# Changing a minibinder against Cas4, one residue at a time

A tryptophan on one of the target's helices offers a broad aromatic face to the binder, in a site bordered by loops rich in lysine and arginine. The target is the CRISPR-associated exonuclease Cas4 from a Thermoproteota archaeon, possibly just one domain of it, and the binder is a helical miniprotein of 79 residues.

Target sequence: MSYEDEELIPVYYIKRFHFCPRTVYFEAVLGYKEYKKEYMVKGEEEHEKEERKMERRKNVFPYSNVEIIQSWNNLNLTSERLGIYGKVDSIVKTRKGTFLIERKNSYGYKRPNREHLYQAVAYAMLAEDNLNIKIDFIKIHYLKNNKIFTIKVNKDLRNHVIWTIEKIKEIIDKAYLYPFMKKPYCEGCGFADICKNFR

Starting binder: MPITPDEKFILVQQLDYLAEEYGADDIDPADALAADNAEELLRSLLEAVAEELDEDDPDDVEQLAHAQELAEKYIAERR

Here is the predicted structure of the unmutated complex.
């Protein structure tokens, strides 16, 4: 592989970065594999089940009483402009706007989880580059308690994603390791074993 | 010196843990930084954490101290 060719980064690194930037280092720089817990595998199964339900209801937008004009599902996309690639879950065009829809097999609280928010914004930007559309809103649907957040995709969110991509490239290109910072979920982190060696 | 975007990210990451651990999570740290009254919200959040802090946990004490330092840097820049 050419030194001068920059590799596209997967959108899920944006999620990892906001969970903890050290996880990007452990996976991308050290090649360490995340330990997958049983609930992570189960969450993937629930996500696929909800996708099948949504496909069966193609003519009704499930988050409002507005008919779907057009939808896109499970698109494998790349953007050389952004330097990212990923699989975009659902995009729905309606008379009230175009929505990127992200479903999570977890509980929702007072606000969307930041890692889910910025991952969804990155998916929206990726889709815009590929589909020649503008994504007006993101919906994040937390399936376990049926909590739905609708977020307008504004300039500040877009700029933060651009900054995030730059930081991820810096981690990779410079082998930069962020200092340890406690997170609410460090005990359950799939990189906990390797992280303890770098504190 | 002005707070860098990286330092703002670090501050939010540190406050996420502290706010959740010590029951001060009514205010999202990222929203607090973005708000017009960020100084009031950040000081309120940090005060709430400090009031409940387990002083016998040296890692939490250190993380709060660093969060306080970055928060003051952020507040000073906004004036």
């Amino acid at each position: 592989m050419s030194y001068e060719d920059e590799e596209l980064i997967p959108v899920y690194y944006i999620k990892r970065f906001h969970f903890c930037p050290r996880t990007v280092y452990f996976e991308a720089v050290l090649g360490y594999k995340e330990y997958k817990k049983e609930y992570m595998v189960k969450g993937e199964e629930e996500h696929e089940k909800e996708e099948r339900k949504m496909e069966r209801r193609k003519n009704v937008f499930p988050y409002s009483n507005v008919e779907i004009i057009q939808s896109w599902n499970n698109l494998n996309l790349t953007s050389e402009r952004l330097g990212i690639y990923g699989k975009v879950d659902s995009i729905v065009k309606t008379r009230k706007g175009t929505f990127l829809i992200e479903r999570k097999n977890s509980y929702g609280y007072k606000r969307p989880n930041r890692e889910h928010l910025y991952q969804a914004v990155a998916y929206a930007m990726l889709a815009e580059d590929n589909l020649n559309i503008k994504i007006d809103f993101i919906k994040i649907h937390y399936l376990k308690n049926n909590k739905i957040f609708t977020i307008k995709v504004n300039k500040d969110l877009r700029n933060h994603v651009i900054w995030t991509i730059e930081k991820i490239k810096e981690i990779i290109d410079k082998a930069y390791l962020y200092p340890f910072m406690k997170k609410p979920y460090c005990e359950g982190c799939g990189f906990a074993d390797i992280c303890k060696n770098f504190r | 010196m002005p707070i860098t975007p990286d330092e703002k990210f670090i501050l939010v990451q540190q406050l996420d843990y502290l706010a959740e651990e010590y029951g001060a999570d009514d205010i999202d740290p990222a929203d607090a930084l973005a708000a017009d009254n960020a100084e009031e919200l950040l000081r309120s959040l940090l005060e709430a954490v400090a009031e409940e802090l387990d002083e016998d946990d040296p890692d939490d004490v250190e993380q709060l101290a660093h969060a306080q330092e970055l928060a003051e840097k952020y507040i000073a820049e906004r004036r």

All structures and binding effects here are computed rather than measured, and they may be mistaken.

The binder's first helix runs from that tryptophan, target W163, past Y178 and along the loop from M181 to P184. Each mutant carries one change and is compared with the reference, the best design so far, which is initially the starting binder.

## E to D at position 20

Binder E20, on the first helix, rests against target P184. Shortening it to D is predicted to make no real difference to binding. D20 keeps both the charge and the contact, so the extra methylene seems dispensable. The reference stays.

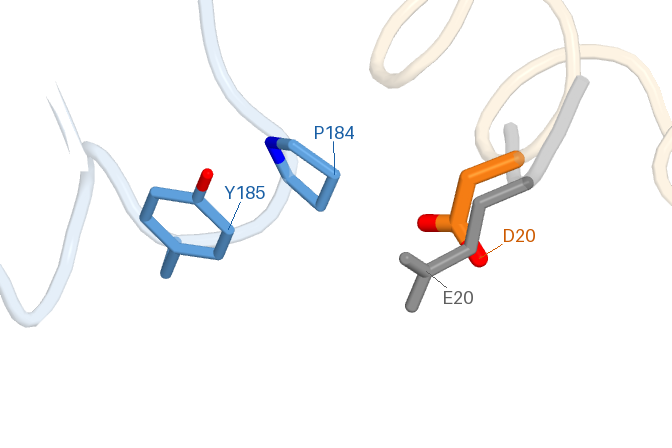
E to D at position 20 near target P184 and Y185, with the old side chain gray, the new one orange and target residues blue. These views use one predicted model apiece and draw its polar contacts as dashes; some don't hold up in repeat predictions, and the text doesn't count them.

## Y to W at position 17

Binder Y17 lies across target K182, K183 and P184. With W here, predicted affinity is far lower than the reference's. No reliable bound pose emerges, so there are no new contacts to inspect. A tyrosine ring can sit well on proline and lysine carbons, and the larger indole may not fit that surface. Y17 stays.

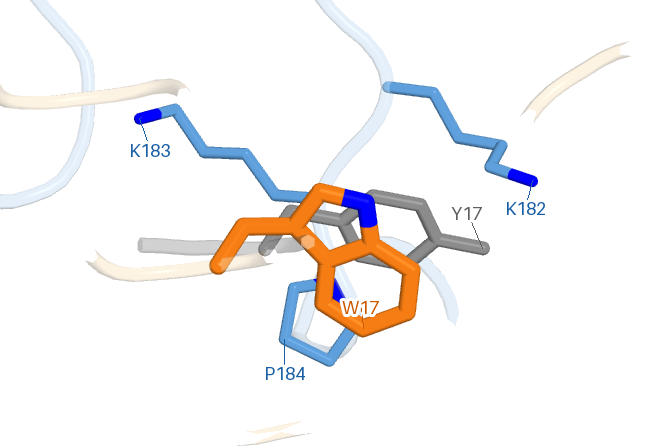
Y to W at position 17, with target K182, K183 and P184.

## F to W at position 9

Binder F9 sits among target F17, P21, W163 and Y178, a largely aromatic pocket. Changing it to W is a predicted loss for binding.

W9 keeps those partners and adds M181, while binder I10 gains target Y178 and P179, and binder D59 gains F180. However, binder P5 leaves W163, D6 loses its salt bridge to K167, and Q13 loses its hydrogen bond to the H18 backbone. The bigger ring probably displaces the helix, so F9 is kept.

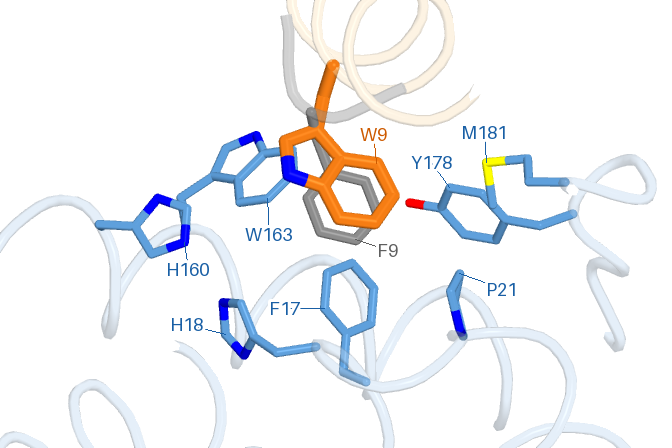
F to W at position 9, with target F17, H18, P21, H160, W163, Y178 and M181.

## P to D at position 5

Binder P5, at the start of the first helix, leans on target W163. In the model, the D mutant looks like an improvement, and it becomes the reference.

D5 still touches W163. Elsewhere, binder I10 gains target Y178, Q63 gains M181, and D59 forms a salt bridge with R199. Aspartate often stabilizes the first turn of a helix, and its charge may suit this basic site, although D5 makes no salt bridge itself.

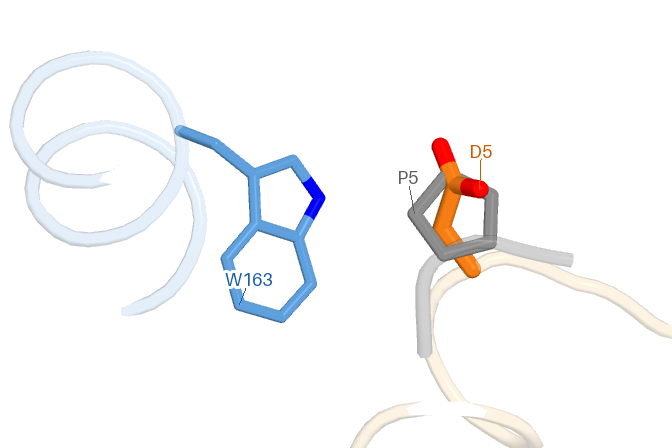
P to D at position 5, beside target W163.

## A to Q at position 30

Binder A30, on the second helix, touches target R114. Changing it to Q leaves predicted binding about the same. Q30 keeps R114 and hydrogen-bonds to target Y118, while the bridge from binder D59 to R199 disappears. These may offset each other, or both may be worth little. The change is not kept.

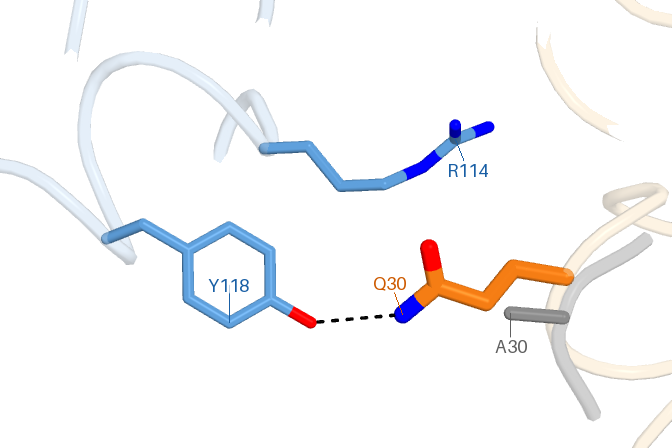
A to Q at position 30, with target R114 and Y118.

## D to I at position 5

The reference's D5 lies against target W163. The I mutant's computed affinity is far lower, and D5 stays.

I5 still meets W163, binder F9 gains target H18, and binder D31 pairs with R111. But F9 loses Y178, Q13 loses M181, and D59 loses R199. Isoleucine has neither aspartate's charge nor the fit to a first helical turn that aspartate and proline share, which may unsettle the helix. An aromatic neighbor does not necessarily call for a greasy partner.

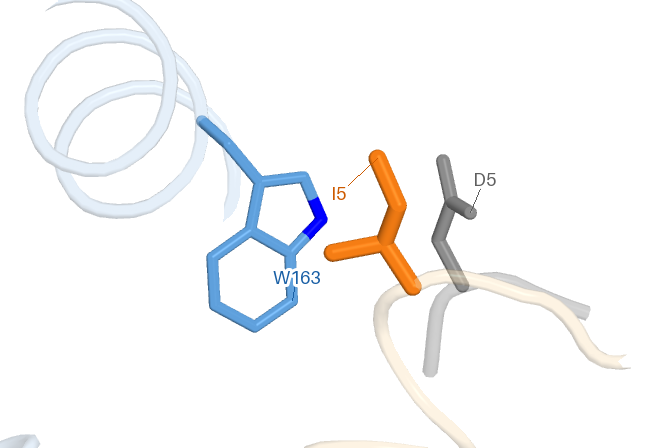
D to I at position 5, beside target W163.

## D to S at position 60

Binder D60, on the fourth helix, forms a salt bridge with target K182. Changing it to S is a loss for modelled binding. S60 has no lasting target contact, and binder D59 loses R199 too. A short, neutral hydroxyl is probably a poor substitute for a carboxylate facing lysine. D60 is retained.

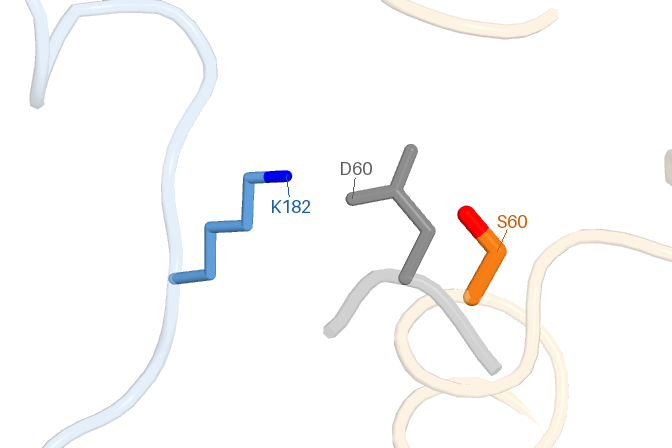
D to S at position 60, with target K182.

## D to H at position 57

Binder D57, in the loop before the fourth helix, also pairs with target K182. The H mutant looks like a step backward in predicted binding and is dropped. H57 makes no persistent contact, and the D59 bridge to R199 again goes. Histidine is mostly neutral, so this and the previous mutant suggest that K182 favors having both aspartates nearby.

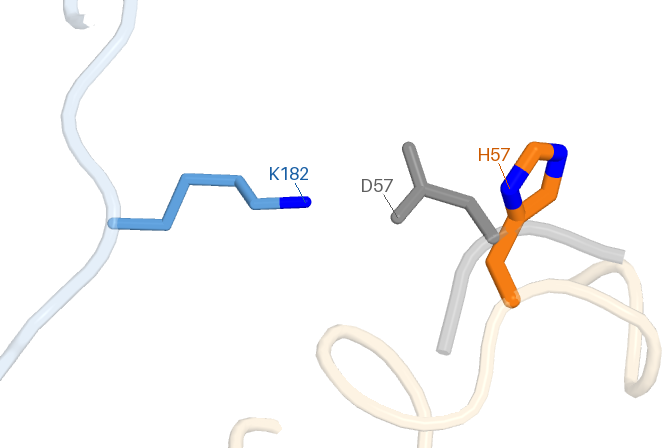
D to H at position 57, with target K182.

## D to A at position 16

Binder D16, on the first helix, makes a salt bridge with target R114. Changing it to A is predicted to weaken binding. A16 has no stable partner, and binder Q13 loses its hydrogen bond to the target H18 backbone. The charge pair may therefore help position the helix as well as attract the target. D16 stays.

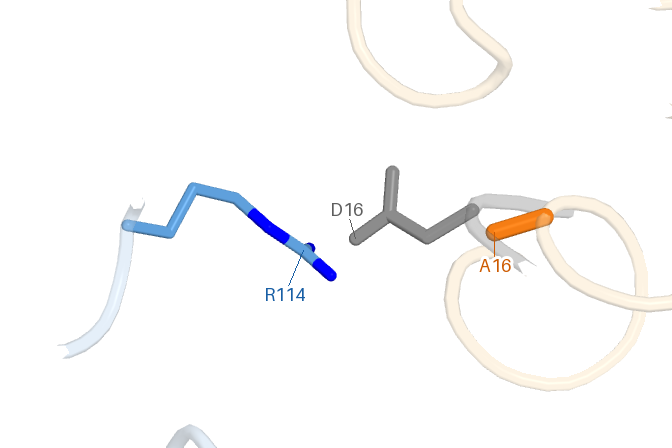
D to A at position 16, with target R114.

## E to D at position 52

Binder E52, on the third helix, has no sustained contact with the target. With D here, expected affinity is about that of the reference. D52 is likewise out of contact and carries the same charge, which probably explains the indifference. The reference is unchanged.

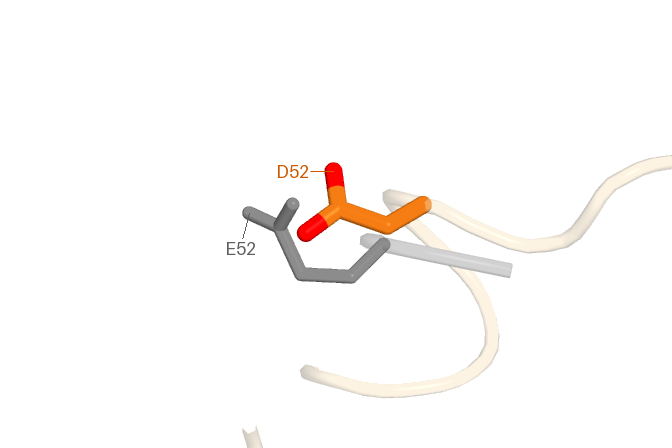
E to D at position 52, with no target residue close enough to draw.

## F to T at position 9

Binder F9 occupies the pocket of target F17, P21, W163 and Y178. Changing it to T is a large predicted loss, with no trustworthy pose for the complex. Small, polar threonine probably leaves the pocket underfilled, and its branching suits a helix poorly. With tryptophan apparently too large, phenylalanine is the best fit of those tried, and it stays.

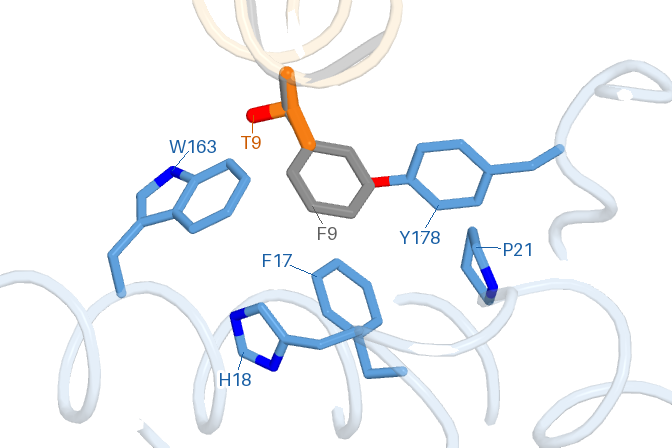
F to T at position 9, overlaid on the reference pose, with target F17, H18, P21, W163 and Y178.

## I to S at position 10

Binder I10 nestles against target Y178 and M181. In the prediction, the S mutant looks like a long step backward, and no convincing bound arrangement is found. Serine probably offers too little nonpolar surface to cover the ring and the methionine. I10 is kept.

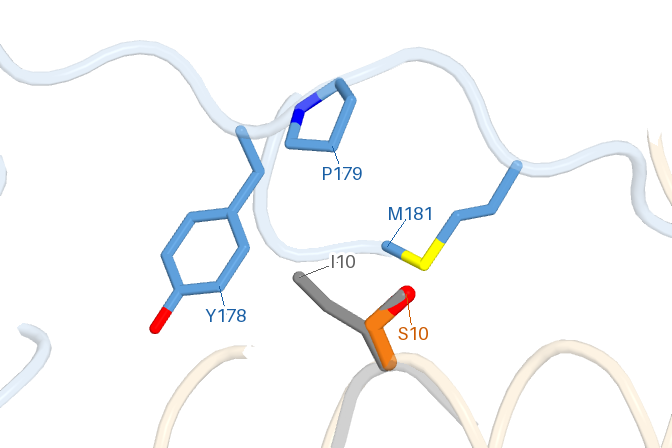
I to S at position 10, overlaid on the reference pose, with target Y178, P179 and M181.

## V to I at position 12

Binder V12, on the first helix, only grazes target R114. Changing it to I is predicted to strengthen binding, and this mutant, which retains D5, becomes the reference.

I12 now makes firm contact with R114. Arginine has a hydrocarbon stalk and a flat charged head, and nonpolar groups can lie against either. One extra carbon seems to close the gap while leaving the salt bridges to binder D16 and D28 intact.

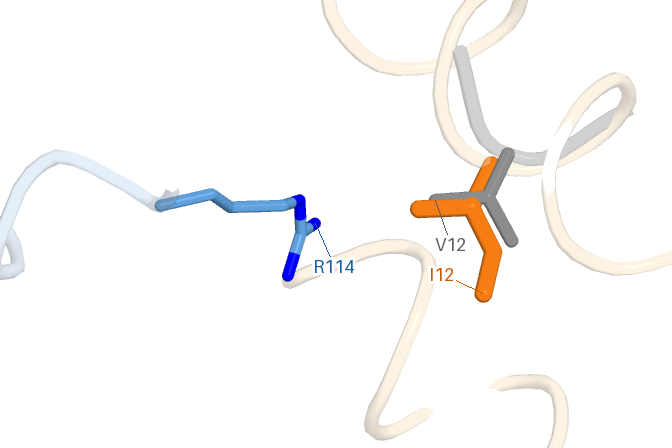
V to I at position 12, with target R114.

## A to L at position 30

In the current reference, binder A30 just brushes target R114. The L mutant's predicted affinity is about the same. L30 only skims R114 and Y118, so its bulk probably buries little. With glutamine also making no difference, this looks like a tolerant edge position. A30 stays.

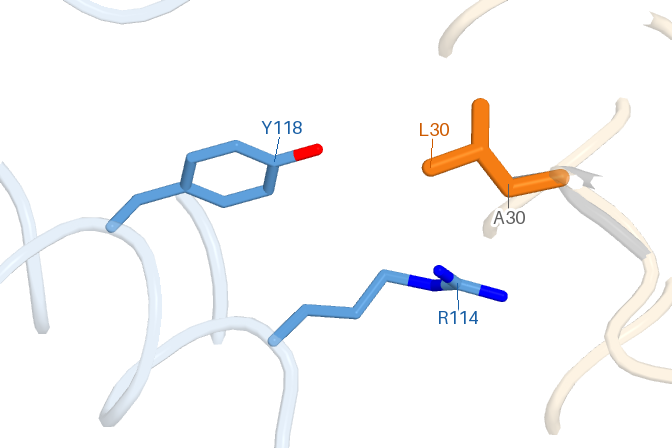
A to L at position 30, with target R114 and Y118.

## L to E at position 33

Binder L33, on the second helix, makes no steady contact with the target. Changing it to E is a large loss for predicted binding, and no dependable pose results. Interface contacts do not explain this. The leucine may support the binder's own core, where a charge would be costly. The change is discarded.

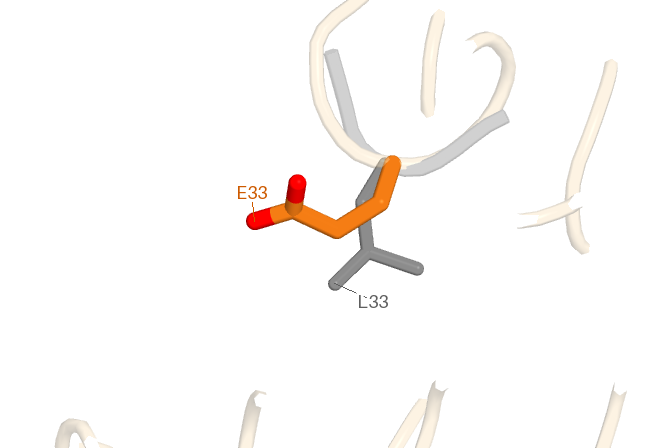
L to E at position 33, with no target residue close enough to draw.

## The final design

The best design combines P to D at position 5 with V to I at position 12. It ranks far above the start in predicted binding, and its interface is modelled with confidence.

Final binder: MPITDDEKFILIQQLDYLAEEYGADDIDPADALAADNAEELLRSLLEAVAEELDEDDPDDVEQLAHAQELAEKYIAERR

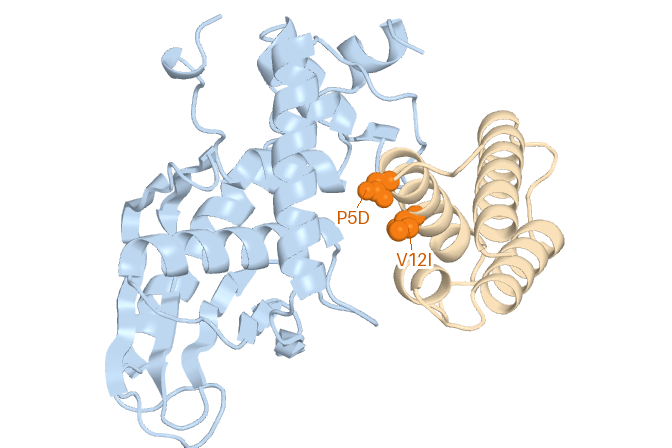
The final complex, with the target pale blue, the binder pale orange and side chains that differ from the start as orange spheres.

## What this target wants

The predictions favor a first helix with closely fitted side chains: phenylalanine at binder position 9 for the pocket beside target W163, isoleucine at 10 for Y178 and M181, isoleucine at 12 for R114, and tyrosine at 17 for K182 to P184. At position 5, aspartate outperforms proline, and isoleucine fares worst.

Around these, they favor carboxylates facing the target's basic residues, with binder D16 on R114 and both D57 and D60 on K182. The final model also pairs binder D6 with target K167, D25 and D26 with K110, and D28 with R111 and R114, while binder Q13 hydrogen-bonds to H18 and K183. No mutant tests those positions directly.

Positions 20, 30 and 52 tolerate the changes tried, without benefit. The predictions argue against tryptophan at 9 or 17, small polar residues at 9 or 10, removing the charge at 16, 57 or 60, and putting glutamate in place of L33.